A proline sits in a loop of a zinc ribbon domain-containing protein from Methanosphaera sp., with two tyrosines a little further along the chain. It is part of the site our nanobody (VHH) is modelled against. Every structure and binding change here comes from a computer prediction, not an experiment.

Target (possibly one domain of the protein): MNICQSCSIPLYDKYKGTNKDASLSNEYCKYCYENGEFKEDRTLEEEIEHLIPMYIDDRDISEEEARVELRKILSPLKRWSKN

Starting nanobody: QVQLVESGGGPVEAGGSLRLSCAASGRTSSDIFMAWFRQAPGKEREFLSVLFSDEPPLSIADSVKGRFTMSRDPAKITVYLQMNGLKPEDTAVYYCAARRTRIYSGINDASEYSDWGQGTQVTVSS

The two are predicted to dock like this:
Amino acid sequence: MNICQSCSIPLYDKYKGTNKDASLSNEYCKYCYENGEFKEDRTLEEEIEHLIPMYIDDRDISEEEARVELRKILSPLKRWSKN
Amino acid sequence: QVQLVESGGGPVEAGGSLRLSCAASGRTSSDIFMAWFRQAPGKEREFLSVLFSDEPPLSIADSVKGRFTMSRDPAKITVYLQMNGLKPEDTAVYYCAARRTRIYSGINDASEYSDWGQGTQVTVSS
């Protein structure tokens, strides 16, 4: 399964973002990436903190546990691994 | 919040078929993971199948592969579980679940789902 290299969602054609030339991105989804740019200018740590509230609502875990898990999920992705 | 209502359960003879439905409502996006689980008496919830949005199922449990098919109505947030060749060991409460995060990781794990229906009983007699 191809996934968004910023937020890990499944990257079906209808969820692909757009490059600057309006072509579909094969790496980033439309929620993260538009017109060749990321929609939010965040560090990995900021993205993890942004996701924690929703991630905890889905799970019975602490914020620290959620932070650890989200780092494992996101840090290997292309957007975040080249820092 | 996603509110989930399962229907379509009931008694059925071995070898028979049932189609379960799960209607999702609320102000959430249709771009969510939705899954079917089941729980037999005295057992933990067992993953059956999951899909994202209106796309084909991403996986199905080996225990039901070839017999159960998950699908979604492309016009609304309603998912189905078509169950064929039912066996007494399929007797369980069947649950529909949804999660708000779109993260692909952990999609087969019940602990990753925040929104659950009340369940529908399927009882397979021999």
């Amino acid at each position: 399964m191809n996934i968004c290299q910023s937020c890990s969602i499944p990257l079906y054609d209808k969820y692909k973002g757009t490059n600057k030339d309006a072509s579909l991105s094969n790496e980033y989804c439309k929620y993260c990436y538009e017109n060749g740019e990321f929609k939010e200018d965040r560090t990995l740590e900021e993205e993890i903190e942004h996701l924690i509230p929703m991630y905890i609502d889905d799970r019975d875990i602490s914020e620290e546990e959620a932070r650890v898990e989200l780092r494992k999920i996101l840090s290997p992705l292309k957007r975040w691994s080249k820092n | 919040q996603v509110q989930l209502v399962e229907s379509g359960g009931g008694p059925v003879e071995a070898g028979g078929s049932l189609r379960l439905s799960c209607a999702a409502s609320g102000r959430t996006s249709s771009d969510i993971f939705m899954a079917w689980f089941r729980q037999a008496p005295g057992k933990e919830r067992e993953f059956l199948s999951v899909l994202f949005s209106d796309e084909p199922p991403l996986s199905i449990a080996d225990s039901v592969k070839g017999r159960f098919t998950m699908s979604r109505d492309p016009a609304k947030i309603t998912v189905y579980l078509q169950m064929n060749g039912l066996k007494p060991e399929d007797t369980a409460v069947y649950y529909c679940a949804a999660r708000r995060t779109r993260i692909y990781s952990g999609i087969n794990d019940a602990s990753e789902y925040s929104d659950w229906g009340q369940g529908t009983q399927v009882t397979v007699s021999s």

Numbering is sequential along each chain, with no antibody scheme. All mutations are in the binder, and each design is compared with the parent, the best design so far.

Problem: The binder's Phe52 in CDR2 lies against the target's Pro10, Tyr12 and Tyr15, and its Arg102 in CDR3 against the target's Ile9 and Tyr31. What does p.Phe52Glu/p.Arg102Tyr do?

Solution: Predicted binding is far weaker, with no reliable pose. A carboxylate probably suits that cluster of rings poorly, though either mutation could be responsible.

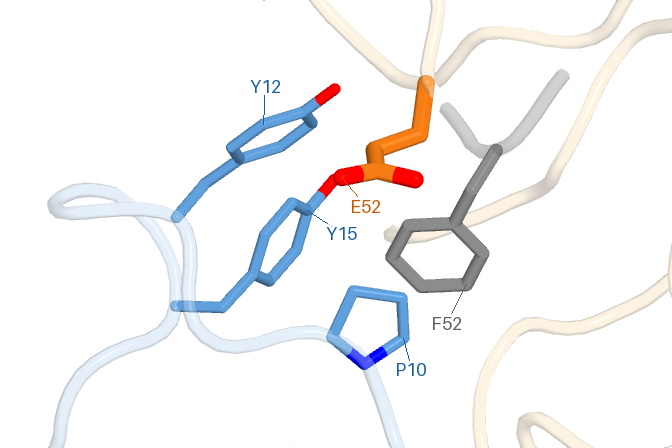
Close-up of p.Phe52Glu, with the old side chain gray, the new one orange and the target's Pro10, Tyr12 and Tyr15 blue. Throughout, dashed lines are the polar contacts of just the one model drawn; the discussion ignores those that don't recur across predictions.

Problem: The binder's Ser111 in CDR3 only grazes the target's Asp58 and Arg59. How does p.Ser111Leu fare?

Solution: It brings a predicted loss, and the placement becomes uncertain. A greasy side chain may be unwelcome beside these charges.

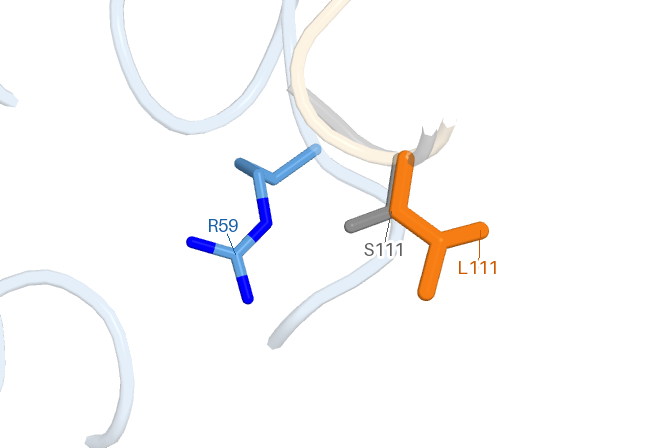
Position 111 in p.Ser111Leu, with target Arg59.

Problem: The binder's Tyr104 in CDR3 rests on the target's Met1, Ile3 and Pro10 and hydrogen-bonds to target Ser8, backbone to backbone. What follows from p.Tyr104Phe?

Solution: Predicted binding is weaker, with no dependable pose. The hydroxyl seems to matter, though the contacts don't show why.

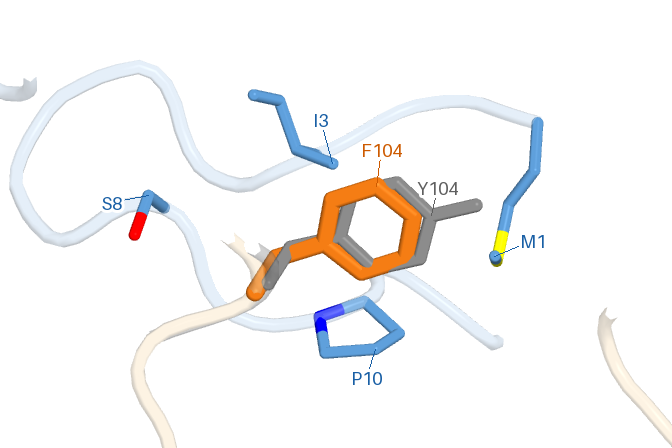
The p.Tyr104Phe mutation among target Met1, Ile3, Ser8 and Pro10.

Problem: The binder's Ser114 in CDR3 touches and hydrogen-bonds to the target's Asp58. What about p.Ser114Gly?

Solution: This is expected to enhance affinity, and it becomes the parent. Gly114 makes a backbone-to-backbone hydrogen bond with target Asp58, which also gains contacts from binder Arg99 and Thr101, while Thr101 reaches target Tyr55. Removing the serine side chain may let the loop settle differently.

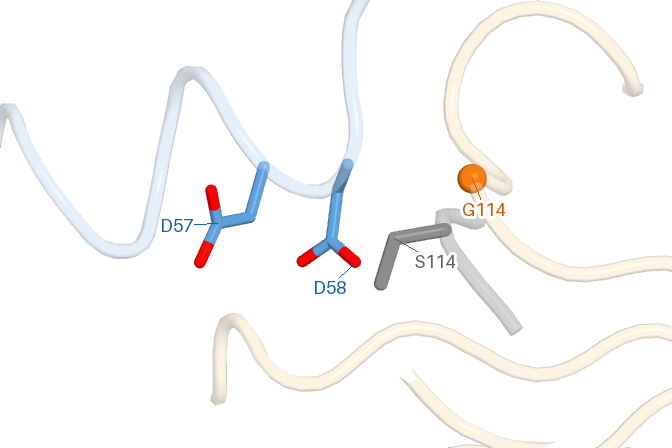
The p.Ser114Gly mutation beside target Asp57 and Asp58.

Problem: The binder's Ile103 in CDR3 nestles among the target's Ser8, Tyr55 and Ile73. What happens with p.Ile103Trp?

Solution: The predicted loss is large, and no convincing pose emerges. The indole is probably too bulky for this space.

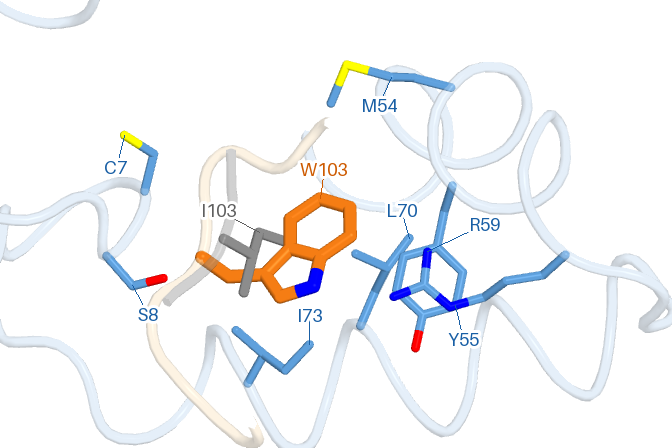
The p.Ile103Trp mutation with target residues including Ser8, Tyr55 and Ile73.

Problem: In the binder's CDR2, Ser53 hydrogen-bonds to the target's Tyr15, and Leu58 brushes the target's Met1 and Tyr12. How does p.Ser53Asp/p.Leu58Ala compare?

Solution: Predicted binding is much weaker and the pose is unresolved. A third consecutive acid, beside binder Asp54 and Glu55, could strain the loop, but so could trimming the leucine.

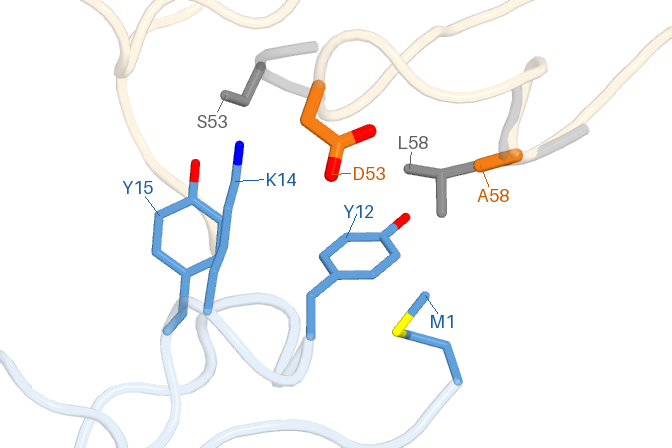
The p.Ser53Asp/p.Leu58Ala variant laid onto the earlier pose, with target Met1, Tyr12, Lys14 and Tyr15.

Problem: The binder's Ile103 contacts the target's Ser8, Tyr55 and Ile73. Its Glu112, also in CDR3, forms a salt bridge with target Arg59 but lies near target Glu69. What does p.Ile103Leu/p.Glu112Gln do?

Solution: The pair gives a predicted gain and is carried forward. Leu103 keeps target Ser8 and Ile73 but loses Tyr55. Gln112 still leans on target Arg59, which now hydrogen-bonds to binder Ser111. Relief of repulsion from target Glu69 may outweigh the lost salt bridge, though this design cannot separate the mutations.

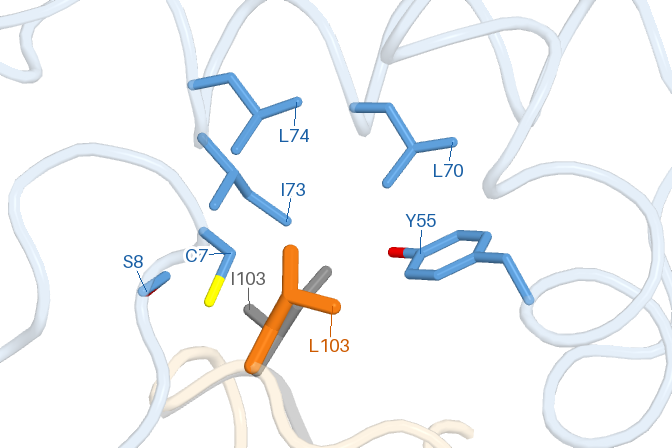
The p.Ile103Leu mutation with target residues including Ser8, Tyr55 and Ile73.

Problem: The binder's Tyr104 covers the target's Met1, Ile3 and Pro10 and bonds to target Ser8. What is the effect of p.Tyr104Leu?

Solution: It is expected to reduce affinity sharply, and no trustworthy pose is found. Together with the phenylalanine result, this suggests that both ring and hydroxyl contribute.

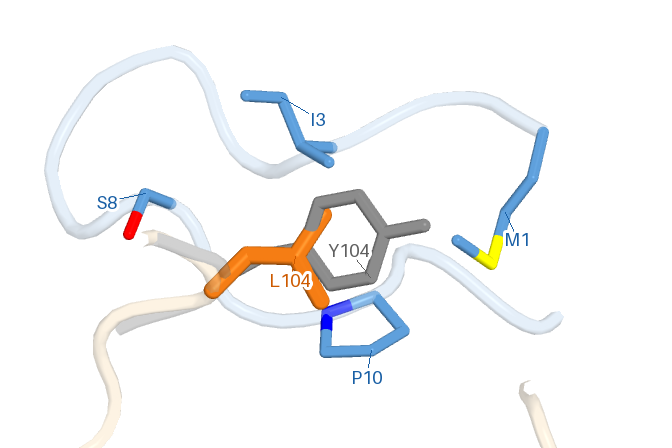
The p.Tyr104Leu mutation among target Met1, Ile3, Ser8 and Pro10.

Problem: The binder's Asp31 in CDR1 lies against the target's Tyr15 and hydrogen-bonds to it and to target Tyr31. How does p.Asp31Leu turn out?

Solution: Predicted binding is far weaker. Leu31 touches both tyrosines but bonds to neither, and CDR3 contacts shift too. These tyrosines seem to need a polar partner.

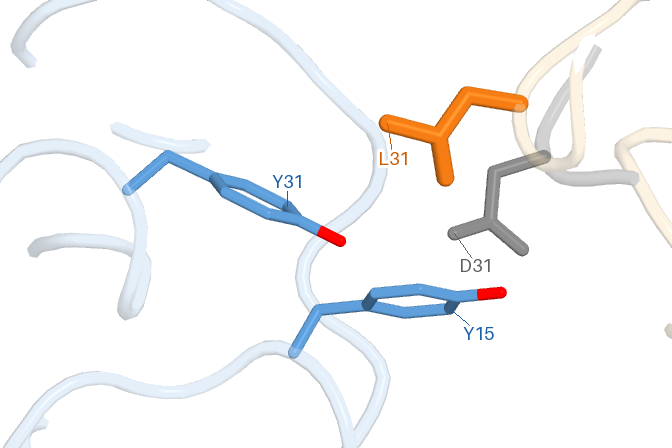
The p.Asp31Leu mutation beside target Tyr15 and Tyr31.

Problem: The binder's Ser111 now hydrogen-bonds to the target's Arg59, partly through its backbone. What comes of p.Ser111Tyr?

Solution: The result is a predicted loss. Tyr111 only skims target Asp58 and Arg59, and the hydrogen bonds disappear. As with leucine, the larger side chain may disturb the local fit.

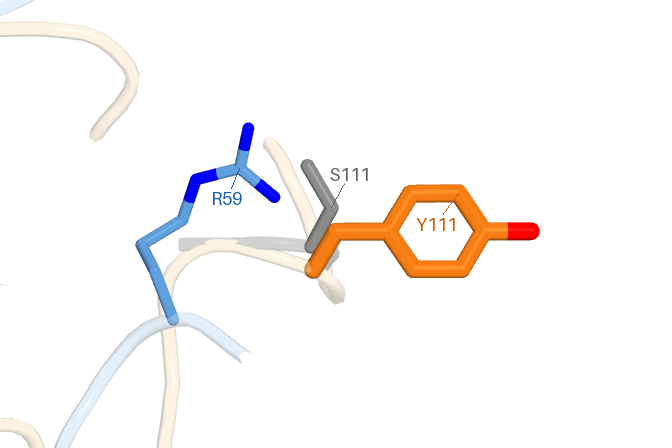
Position 111 in p.Ser111Tyr, with target Arg59.

Problem: The binder's Gln112 leans on the target's Arg59. What does p.Gln112Val change?

Solution: Predicted binding is about the same, so the parent stays. Val112 hardly reaches target Asp58 and Arg59, and binder Tyr104 loses contact with target Pro10. The amide appears dispensable.

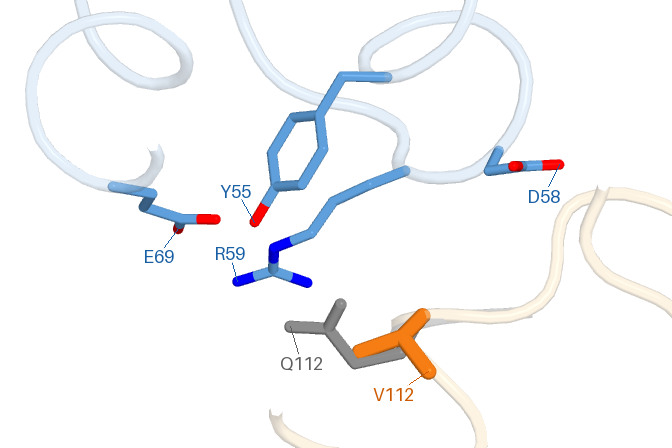
The p.Gln112Val mutation with target Tyr55, Asp58, Arg59 and Glu69.

Problem: The binder's Gly114 shares a backbone hydrogen bond with the target's Asp58. How does p.Gly114Arg fare?

Solution: Expected affinity is essentially unchanged, and glycine is retained. Arg114 touches target Asp57 and Asp58, forming a salt bridge and a hydrogen bond with Asp57, while binder Ser111 loses a bond to target Arg59. The gains and losses may cancel.

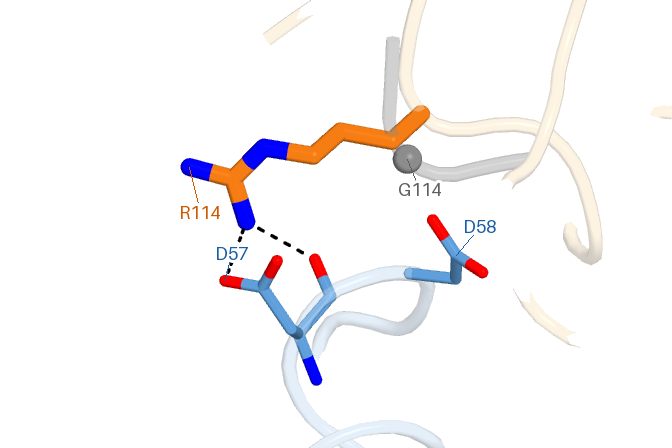
The p.Gly114Arg mutation beside target Asp57 and Asp58.

Problem: The binder's Phe52 sits on the target's Pro10, Tyr12 and Tyr15, and its Leu103 on the target's Ser8 and Ile73. What about p.Phe52Ile/p.Leu103Ser?

Solution: A large predicted loss follows, without a credible pose. Both mutations shrink a hydrophobic contact, so either could be the cause.

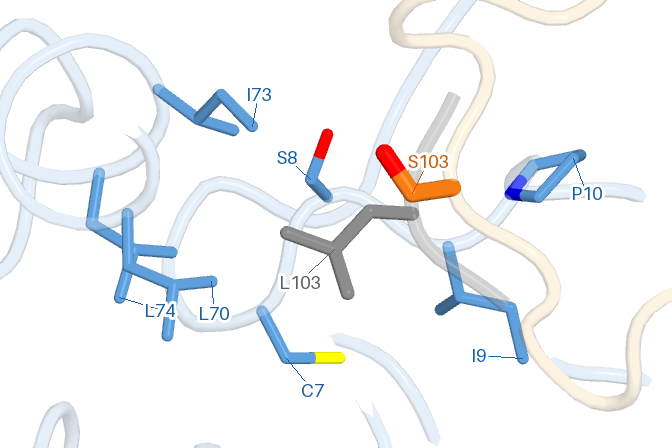
The p.Leu103Ser mutation laid onto the earlier pose, with target residues including Ser8, Leu70 and Ile73.

Problem: The binder's Leu103 contacts the target's Ser8 and Ile73. What happens on reverting it with p.Leu103Ile?

Solution: Predicted binding is stronger, making this the parent. Ile103 regains target Tyr55, although binder residues 99 to 101 lose contacts with target Asp58. Isoleucine's branching probably fits better. This design differs from the earlier p.Ser114Gly parent only by p.Glu112Gln, so that mutation accounts for the paired design's predicted gain.

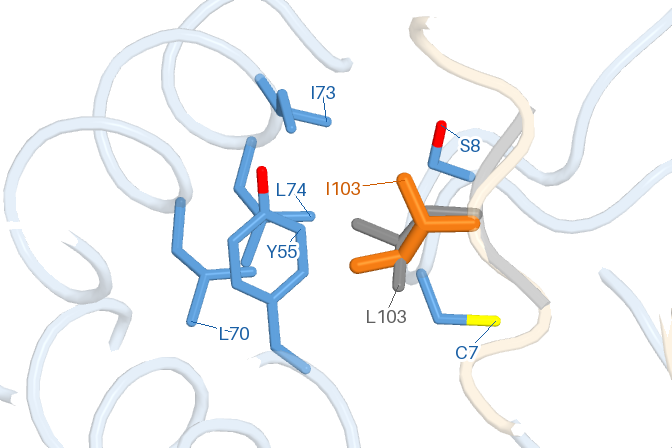
The p.Leu103Ile mutation with target residues including Ser8, Tyr55 and Ile73.

Problem: In this parent, the binder's Gly114 makes only faint contact with the target's Asp58 and Arg59. What does the reversion p.Gly114Ser do?

Solution: It is expected to reduce affinity greatly. Yet Ser114 touches target Asp58 and bonds to its backbone, and binder Gln112 gains a bond to target Arg59, so the contacts don't explain the result. Since arginine is tolerated, size alone is an unlikely cause.

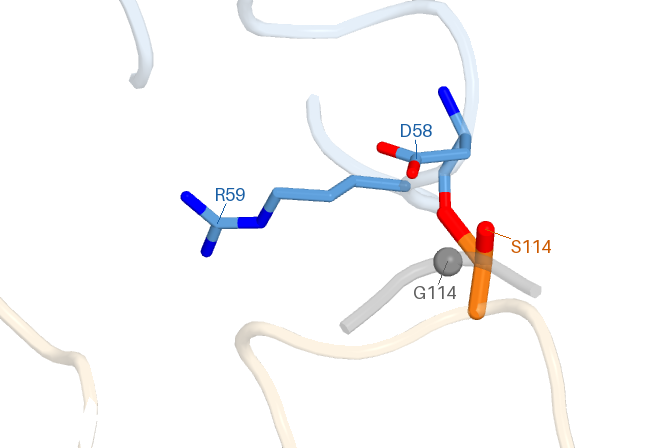
The p.Gly114Ser mutation beside target Asp58 and Arg59.

Problem: The binder's Leu58 lightly touches the target's Met1 and Tyr12, while its Tyr104 lies on target Met1, Ile3 and Pro10 and bonds to Ser8. How does p.Leu58Ile/p.Tyr104Arg compare?

Solution: Predicted binding is much weaker, with no secure placement. A charge on that nonpolar patch is the likelier cause, though neither mutation is tested alone.

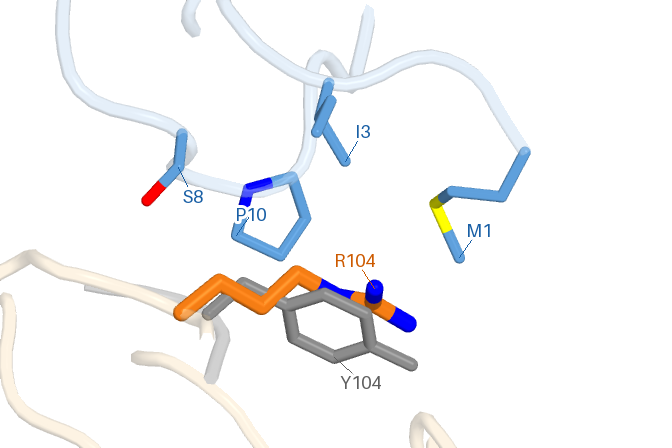
The p.Tyr104Arg mutation among target Met1, Ile3, Ser8 and Pro10.

Problem: The binder's Thr101 in CDR3 rests against the target's Met54 and Tyr55. What follows from p.Thr101Pro?

Solution: The predicted loss is large. Pro101 keeps those contacts and adds target Asp57, while binder Ser111 loses its backbone bond to target Arg59. Proline's rigidity and lack of a hydrogen-bond donor may be the trouble.

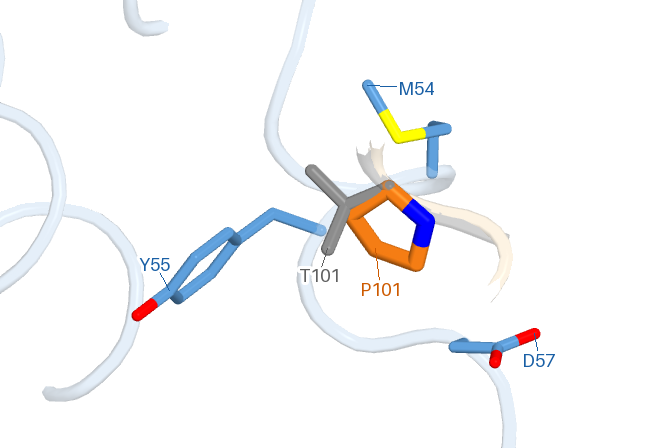
The p.Thr101Pro mutation with target Met54, Tyr55 and Asp57.

Problem: With the binder's Thr101 still against the target's Met54 and Tyr55, what does p.Thr101Asn do?

Solution: It yields a predicted gain and is kept. Asn101 preserves both contacts and hydrogen-bonds to the backbone of target Tyr55, and binder Ile103 reaches target Met54. The new bond is the likelier reason, since other additions, such as a salt bridge from binder Arg100 to target Asp58, also appear with proline.

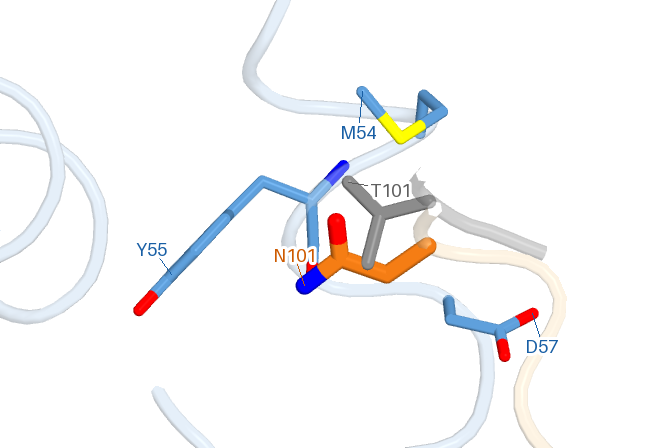
The p.Thr101Asn mutation with target Met54, Tyr55 and Asp57.

The best design is therefore p.Thr101Asn/p.Glu112Gln/p.Ser114Gly, with a confidently modelled interface and far stronger predicted binding than the start.

Final nanobody: QVQLVESGGGPVEAGGSLRLSCAASGRTSSDIFMAWFRQAPGKEREFLSVLFSDEPPLSIADSVKGRFTMSRDPAKITVYLQMNGLKPEDTAVYYCAARRNRIYSGINDASQYGDWGQGTQVTVSS

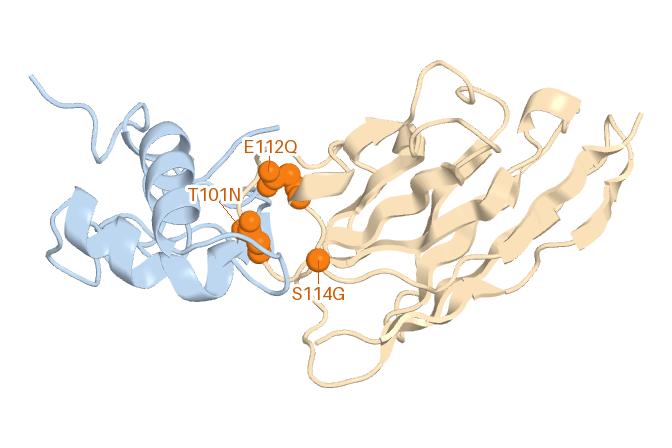
The final complex, with the target pale blue, the binder pale orange and side chains that differ from the start as orange spheres.

So what does this target want? Around its Pro10, the predictions favor aromatic binder residues: Tyr104, hydroxyl included, and probably Phe52, which is only ever changed alongside another mutation. The target's Tyr15 is best met by a polar partner such as binder Asp31. Binder Asp54 and Glu55 pair with target Lys14, though neither is tested.

Against the target's Met54, Tyr55 and Ile73, the predictions favor isoleucine at binder position 103 and a hydrogen-bonding asparagine at 101. Along the charged stretch from target Asp57 to Arg59, they favor a small serine at binder position 111, a neutral residue at 112, and glycine or arginine at 114. They disfavor tryptophan at 103, proline at 101, bulk at 111, serine at 114, and glutamate at 112, where it approaches the target's Glu69.